The target is a bacterial putative blue copper protein.

Target sequence: MSVRTGVTTLIAVAAVFTLTSCGGESQGSTEQAPVEISVKNLAYSPNSVTVHTGQTVTWIFEDQGMPHDVVFAELGIKSDLQGSGTYSQTFDKAGTFTYTCTPHPNMTGTIIVEE

Starting minibinder sequence: DHERSLRVDRKNFGILSRFQNGFEKGTLSRKELLKLKKKVIRILKKYPHRVSEEFIEILKDYSNQVQ

Structure prediction before any mutation:
């Protein structure tokens, strides 16, 4: 049986841009882990995330070239249609915001923004 | 089968998205937009149930503006 659990070594190219140890005191505000949403298999994963005001969410388009977008109709925010790459949005207002994909209206997701 | 359907969708939606993005961004010439418009109309006629109603309305609106 061929092994699909082969070790995937992602070799980060050298840009260790941060020694941001928890003890680092000179870097200003605390950085949070990036919030990333995978766009593949005609879905957003995770399809519900909670963030705080000021946080940025990044969608990664990896559905084998199938074009998708991210549309927050309530906020008037719409990404380009993308078959690859990323899209990022920073949320500065508390609330619960749903989004959809224009070509695939049953693809839905939710961003919950807390203060 | 399901996988073949997805391959057809990728091809068709690639054409639809190139038309929409090119129209919205102004990155395609009138001649290029007219060529894509013909393909867009053909896709919408042949596969109306595979394209969301919202997407169809956007594409029709843009198609009417390409002359």
């Amino acid at each position: 049986m061929s092994v699909r659990t082969g070790v995937t070594t992602l070799i980060a190219v050298a840009a260790v841009f941060t020694l941001t140890s928890c003890g680092g005191e000179s870097q200003g505000s605390t950085e949070q882990a990036p919030v990333e949403i995978s766009v593949k298999n005609l879905a957003y994963s995770p399809n519900s995330v909670t963030v705080h005001t000021g946080q940025t969410v990044t969608w990664i388009f990896e559905d084998q070239g199938m074009p998708h977008d991210v549309v927050f109709a309530e906020l008037g925010i719409k990404s380009d249609l993308q078959g690859s790459g990323t899209y990022s949005q920073t949320f500065d207002k508390a609330g619960t915001f749903t989004y959809t994909c224009t070509p695939h209206p049953n693809m839905t997701g939710t961003i919950i923004v807390e203060e | 089968d399901h996988e073949r359907s997805l391959r057809v969708d990728r091809k068709n939606f690639g054409i639809l998205s190139r038309f929409q993005n090119g129209f919205e961004k102004g990155t395609l010439s009138r001649k290029e937009l007219l060529k894509l418009k013909k393909k867009v109309i053909r896709i919408l006629k042949k596969y109306p149930h595979r394209v969301s109603e919202e997407f169809i309305e956007i594409l029709k609106d843009y198609s009417n503006q390409v002359q």

All structures and binding outcomes described here are predicted by computation, not measured at the bench.

## Trial 1

Three binder edits come together: L to W at position 6, F to W at position 13 and S to Y at position 52. On helix 1, L6 grazes target M66, while F13 lies against M66, P67, P103 and H104. Loop residue S52 hydrogen-bonds to the target's T102 backbone and touches P105.

The variant scores far below the starting design, which remains the template for further edits. No reliable complex is predicted, and the blame cannot be assigned to any one of the enlarged side chains.

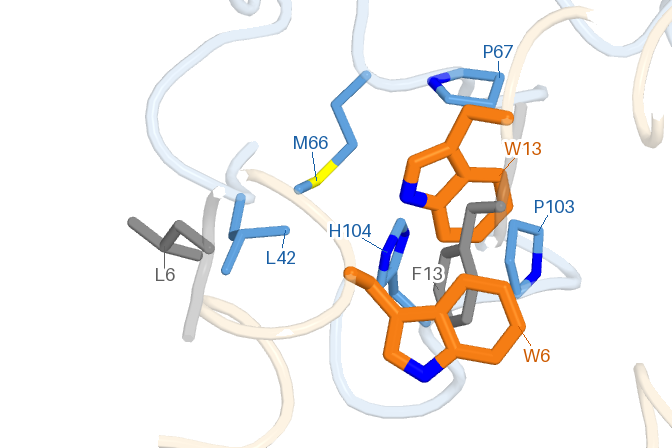
F to W at position 13 and L to W at position 6, with old side chains gray, new ones orange, and target L42, M66, P67, P103 and H104 blue. The close-ups each come from a single predicted structure, whose polar contacts are dashed; the text counts only contacts that most of the models share.

## Trial 2

The edit is F to Y at position 55, on helix 3, where the phenylalanine rests on target L81, T102 and P103.

This outperforms the template in silico and is carried forward. The tyrosine keeps T102 and P103 but gives up L81. Its hydroxyl may suit a partly exposed site, though the contacts do not explain the gain.

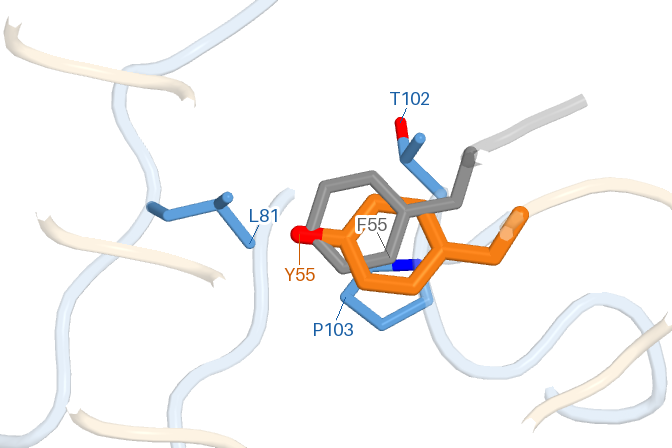
F to Y at position 55, beside target L81, T102 and P103.

## Trial 3

This trial combines N to V at position 21, E to K at position 24 and Y to N at position 55. In the template, N21 hydrogen-bonds to the backbone of target L81, E24 forms a salt bridge with target K78, and Y55 covers target T102 and P103.

The combination underperforms by a wide margin in silico, with no dependable binding mode. Losing a hydrogen bond, reversing a charge and removing a ring could each contribute.

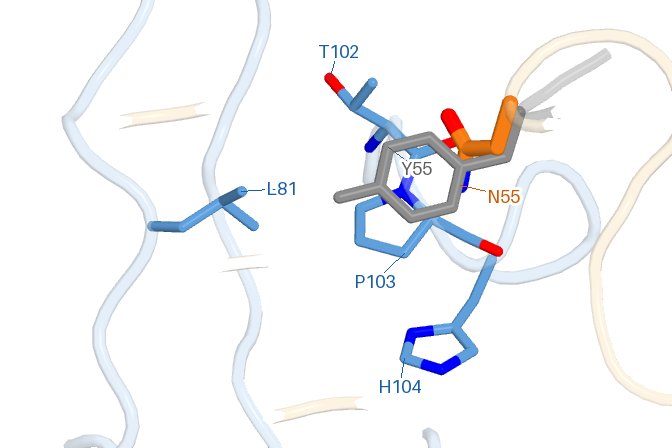
Y to N at position 55, overlaid on the template's pose near target L81, T102, P103 and H104.

## Trial 4

Next comes S to Q at position 17. This helix 1 serine sits against target P67 and L81.

Glutamine scores far below the template, and the binder cannot be placed with confidence. The helix probably runs too close to the target here to admit a longer side chain.

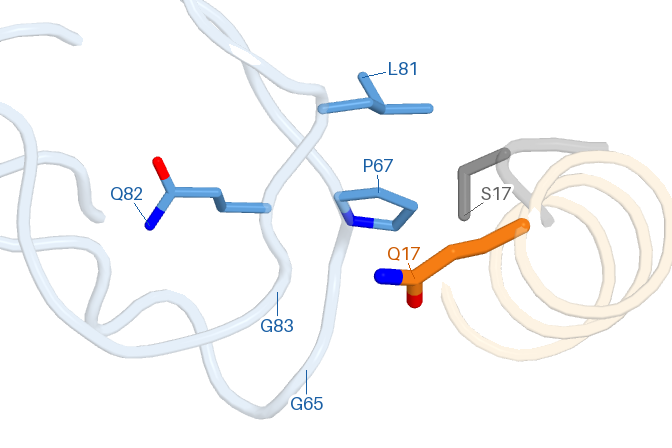
S to Q at position 17, among target G65, P67, L81, Q82 and G83.

## Trial 5

The same serine, next to target P67 and L81, takes another edit: S to E at position 17.

The variant falls far below the template, again without a trustworthy complex. Since neutral glutamine and charged glutamate fare alike, size is a likelier cause than charge.

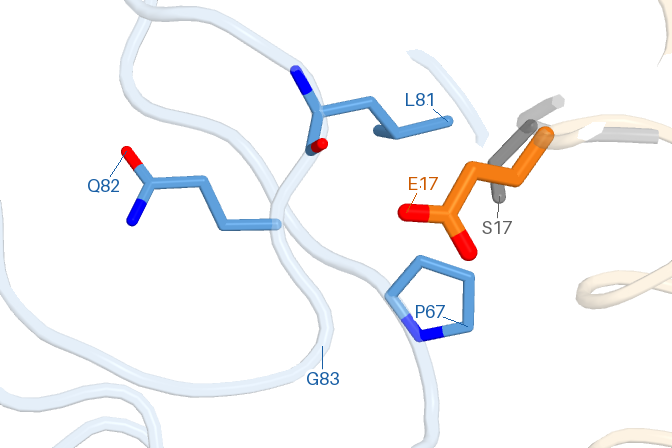
S to E at position 17, near target P67, L81, Q82 and G83.

## Trial 6

F to I at position 13 replaces the ring that spans target M66, P67, P103 and H104.

In silico, this greatly underperforms the template. Isoleucine retains the two prolines but misses M66 and H104. Elsewhere, binder S52 gains a hydrogen bond to the target's T102 backbone, and binder Y55 picks up target L81 as binder Q20 loses it. A branched aliphatic group apparently cannot cover this patch as a flat ring does.

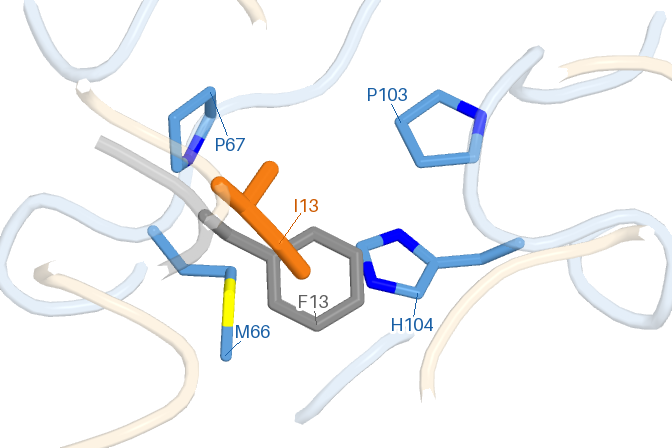
F to I at position 13, facing target M66, P67, P103 and H104.

## Trial 7

The edit is E to P at position 53, at the start of helix 3, where the glutamate makes no lasting contact with the target.

It scores above the template and is kept alongside Y55. Proline makes no lasting contact either, so the benefit is presumably indirect. Its restricted backbone often suits a helix's first turn and might steady the neighbouring interface residues.

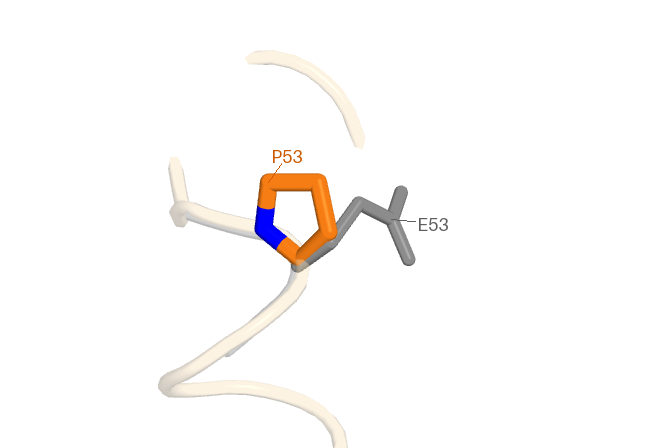
E to P at position 53, with no target residue near enough to draw.

## Trial 8

The edits are E to R at position 24, K to Y at position 25 and E to Y at position 54. Binder E24 and K25 form salt bridges with target K78 and D80 respectively, and E54, on helix 3, leans on target P105.

The result scores far below the template and yields no convincing complex. Removing both charge pairs while setting arginine opposite a lysine is a plausible cause, although the effects cannot be separated.

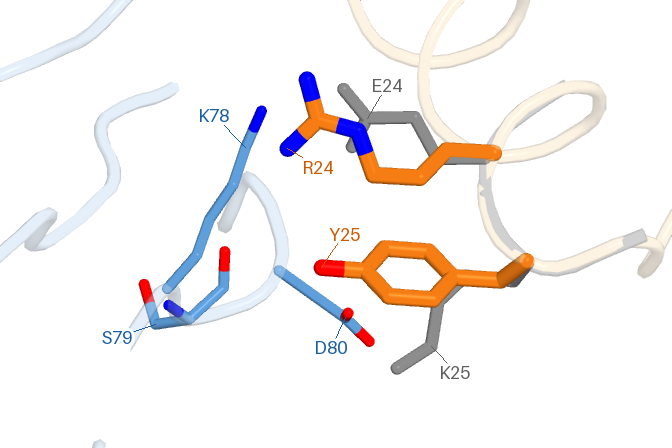
E to R at position 24 and K to Y at position 25, overlaid on the template's pose by target K78, S79 and D80.

## Trial 9

F to K at position 13 returns to the ring lying on target M66, P67, P103 and H104.

Lysine heavily underperforms in silico, leaving the binder's placement uncertain. This largely nonpolar patch probably offers little compensation for burying a charge.

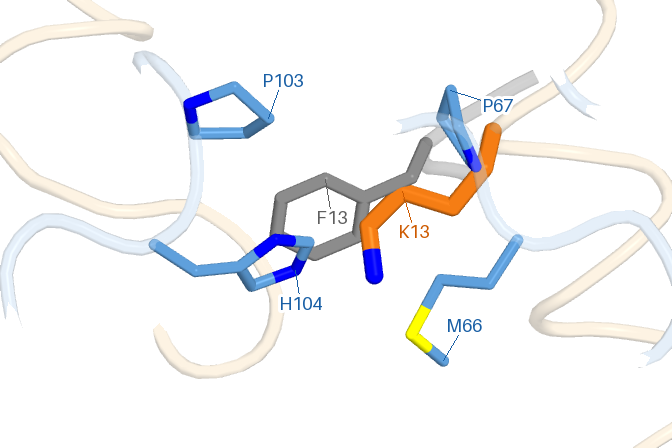
F to K at position 13, beside target M66, P67, P103 and H104.

## Trial 10

With E to N at position 24, the only residue changed is the salt-bridge partner of target K78.

This variant scores far below the template. The shorter, neutral asparagine only brushes K78, suggesting that the position needs glutamate's charge, its reach, or both.

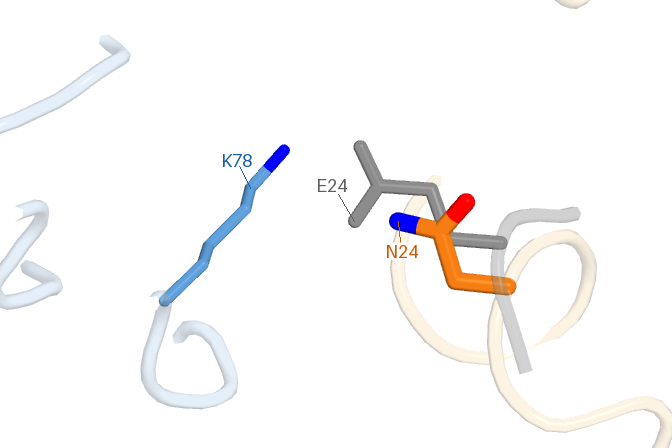
E to N at position 24, opposite target K78.

## Trial 11

The glutamate paired with target K78 is edited again, this time E to W at position 24.

Tryptophan also lands far below the template, and no credible bound arrangement emerges. A large ring seems to be no substitute for the charge pair.

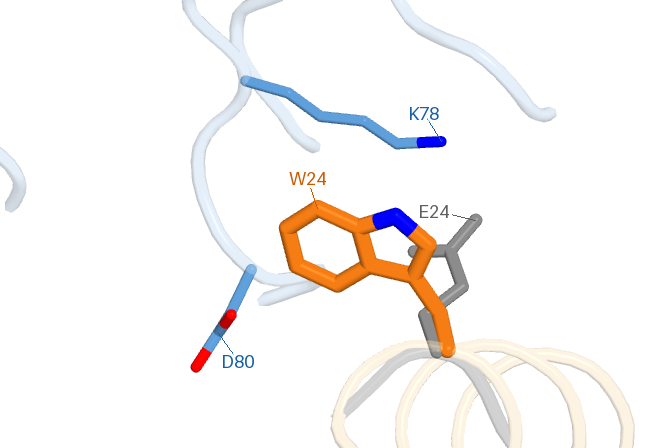
E to W at position 24, overlaid on the template's pose near target K78 and D80.

## Trial 12

Helix 1 takes three edits: D to F at position 9, F to V at position 13 and G to V at position 14. Binder D9 and G14 lightly touch target M66 and P67 respectively, flanking F13 on its patch.

Together they underperform severely in silico, with no well-defined complex. Losing the ring at 13 could be enough, judging by isoleucine, but added bulk at 9 or 14 may also matter.

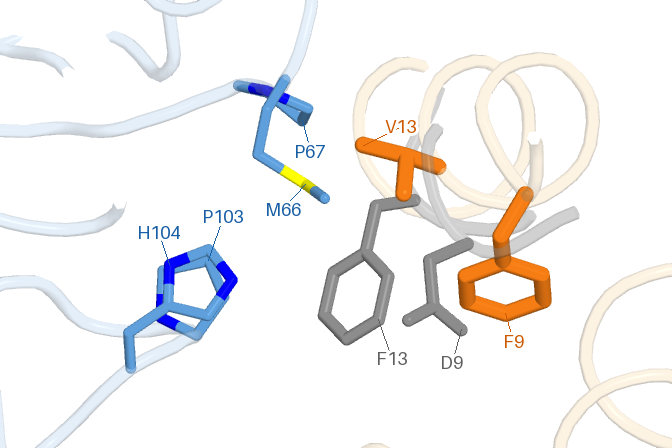
F to V at position 13 and D to F at position 9, overlaid on the template's pose by target M66, P67, P103 and H104.

## Trial 13

Here G to L at position 14 joins S to L at position 17 and Y to G at position 55. In the template, G14 skims target P67, S17 meets target P67 and L81, and Y55 lies on target T102 and P103.

The variant scores far below the template and has no reliable placement. The leucines may crowd the interface, while glycine removes a ring and could loosen helix 3.

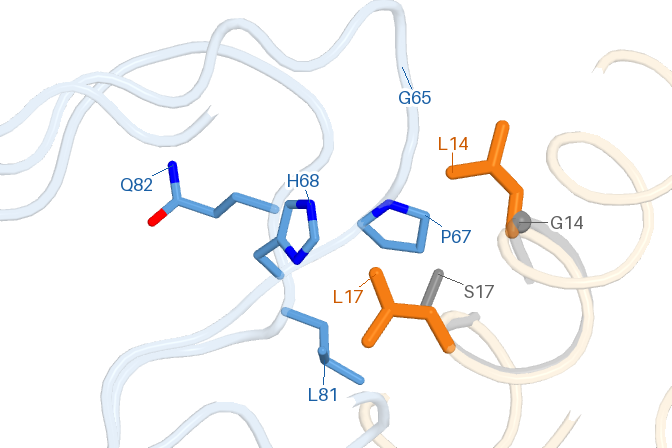
S to L at position 17 and G to L at position 14, overlaid on the template's pose near target G65, P67, H68, L81 and Q82.

## Trial 14

Y to E at position 62 changes a helix 3 residue that only just reaches target K78.

It underperforms markedly in silico, and the bound geometry becomes uncertain. So slight a contact does not explain this; the tyrosine may instead support the binder's own fold.

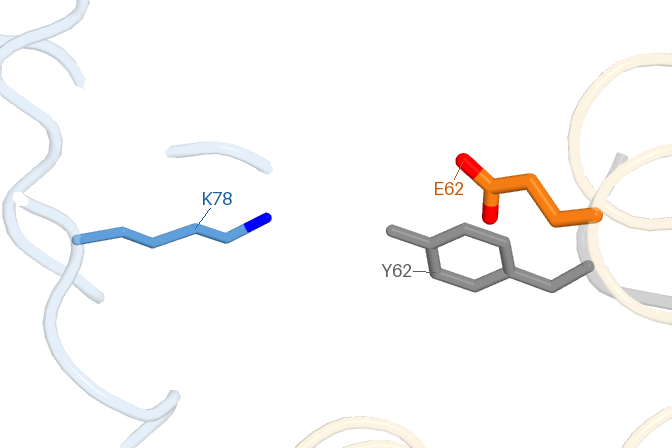
Y to E at position 62, overlaid on the template's pose near target K78.

## Trial 15

The edit is N to Y at position 21. The asparagine both sits against target L81 and hydrogen-bonds to its backbone.

Tyrosine scores far below the template, without a dependable complex. It is probably too long to reproduce that bond and too bulky for the space.

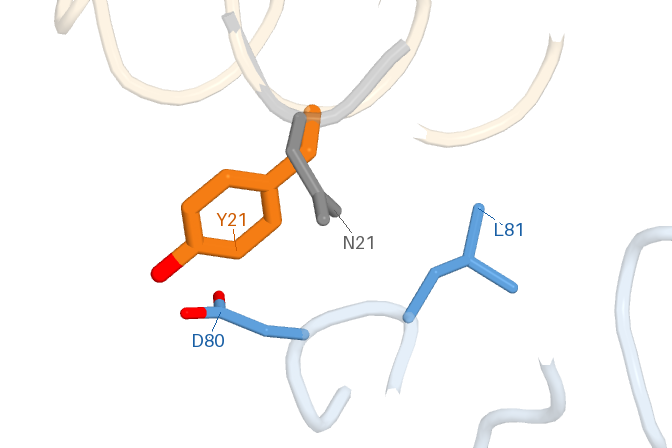
N to Y at position 21, overlaid on the template's pose beside target D80 and L81.

## Trial 16

This trial combines F to W at position 13, G to S at position 14 and Y to W at position 55. Beforehand, F13 covers target M66, P67, P103 and H104, G14 grazes target P67, and Y55 rests on target T102 and P103.

The variant scores far above the template and replaces it. W13 now lies along target G65, M66 and P67, W55 spans target P67, L81 and P103, and S14 makes no persistent contact. Binder L6 gains target Q64, and binder N21 gains target D80. Binder S52 hydrogen-bonds to the target's P103 backbone and leaves P105, while binder S17 loses target P67.

The two indoles may share the proline-rich surface more effectively, but no edit is isolated. W13 also appeared in the low-scoring variant of trial 1, so the accompanying residues evidently matter.

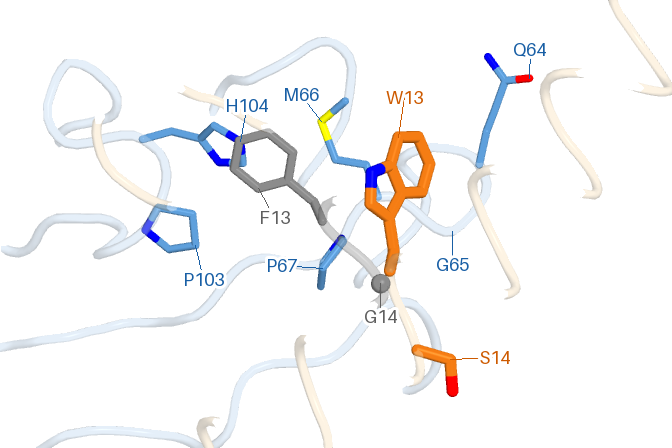
F to W at position 13 and G to S at position 14, with target Q64, G65, M66, P67, P103 and H104.

## What the target favors

The best design overall comes from trial 16. It carries W13, S14, P53 and W55, scores far above the start and has a confidently predicted interface.

Final sequence: DHERSLRVDRKNWSILSRFQNGFEKGTLSRKELLKLKKKVIRILKKYPHRVSPEWIEILKDYSNQVQ

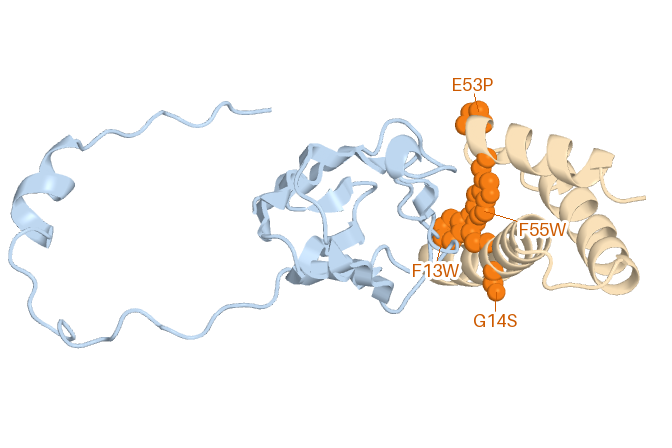
The final complex, with the target pale blue, the binder pale orange and side chains that differ from the start as orange spheres.

The predictions favor aromatic rings at binder positions 13 and 55, covering the target's loops around M66, P67, L81 and P103. Two tryptophans, accompanied by serine at 14, rank highest. Beside them, the preference is for a small residue such as serine at 17, and for asparagine at 21 to bond with the target's L81 backbone.

At the charged edge, the predictions favor glutamate at 24 opposite target K78. The best model also pairs binder K25 with target D80 and has hydrogen bonds from binder R10, Q20 and S52 to target Q64, T102 and P103 respectively, though none of these is tested alone. Proline at 53 and tyrosine at 62 are preferred despite little or no target contact, perhaps because they support helix 3.

For predicted binding, the things to avoid are aliphatic or charged residues at 13, long side chains at 17, a bulky ring at 21 and loss of the acid at 24.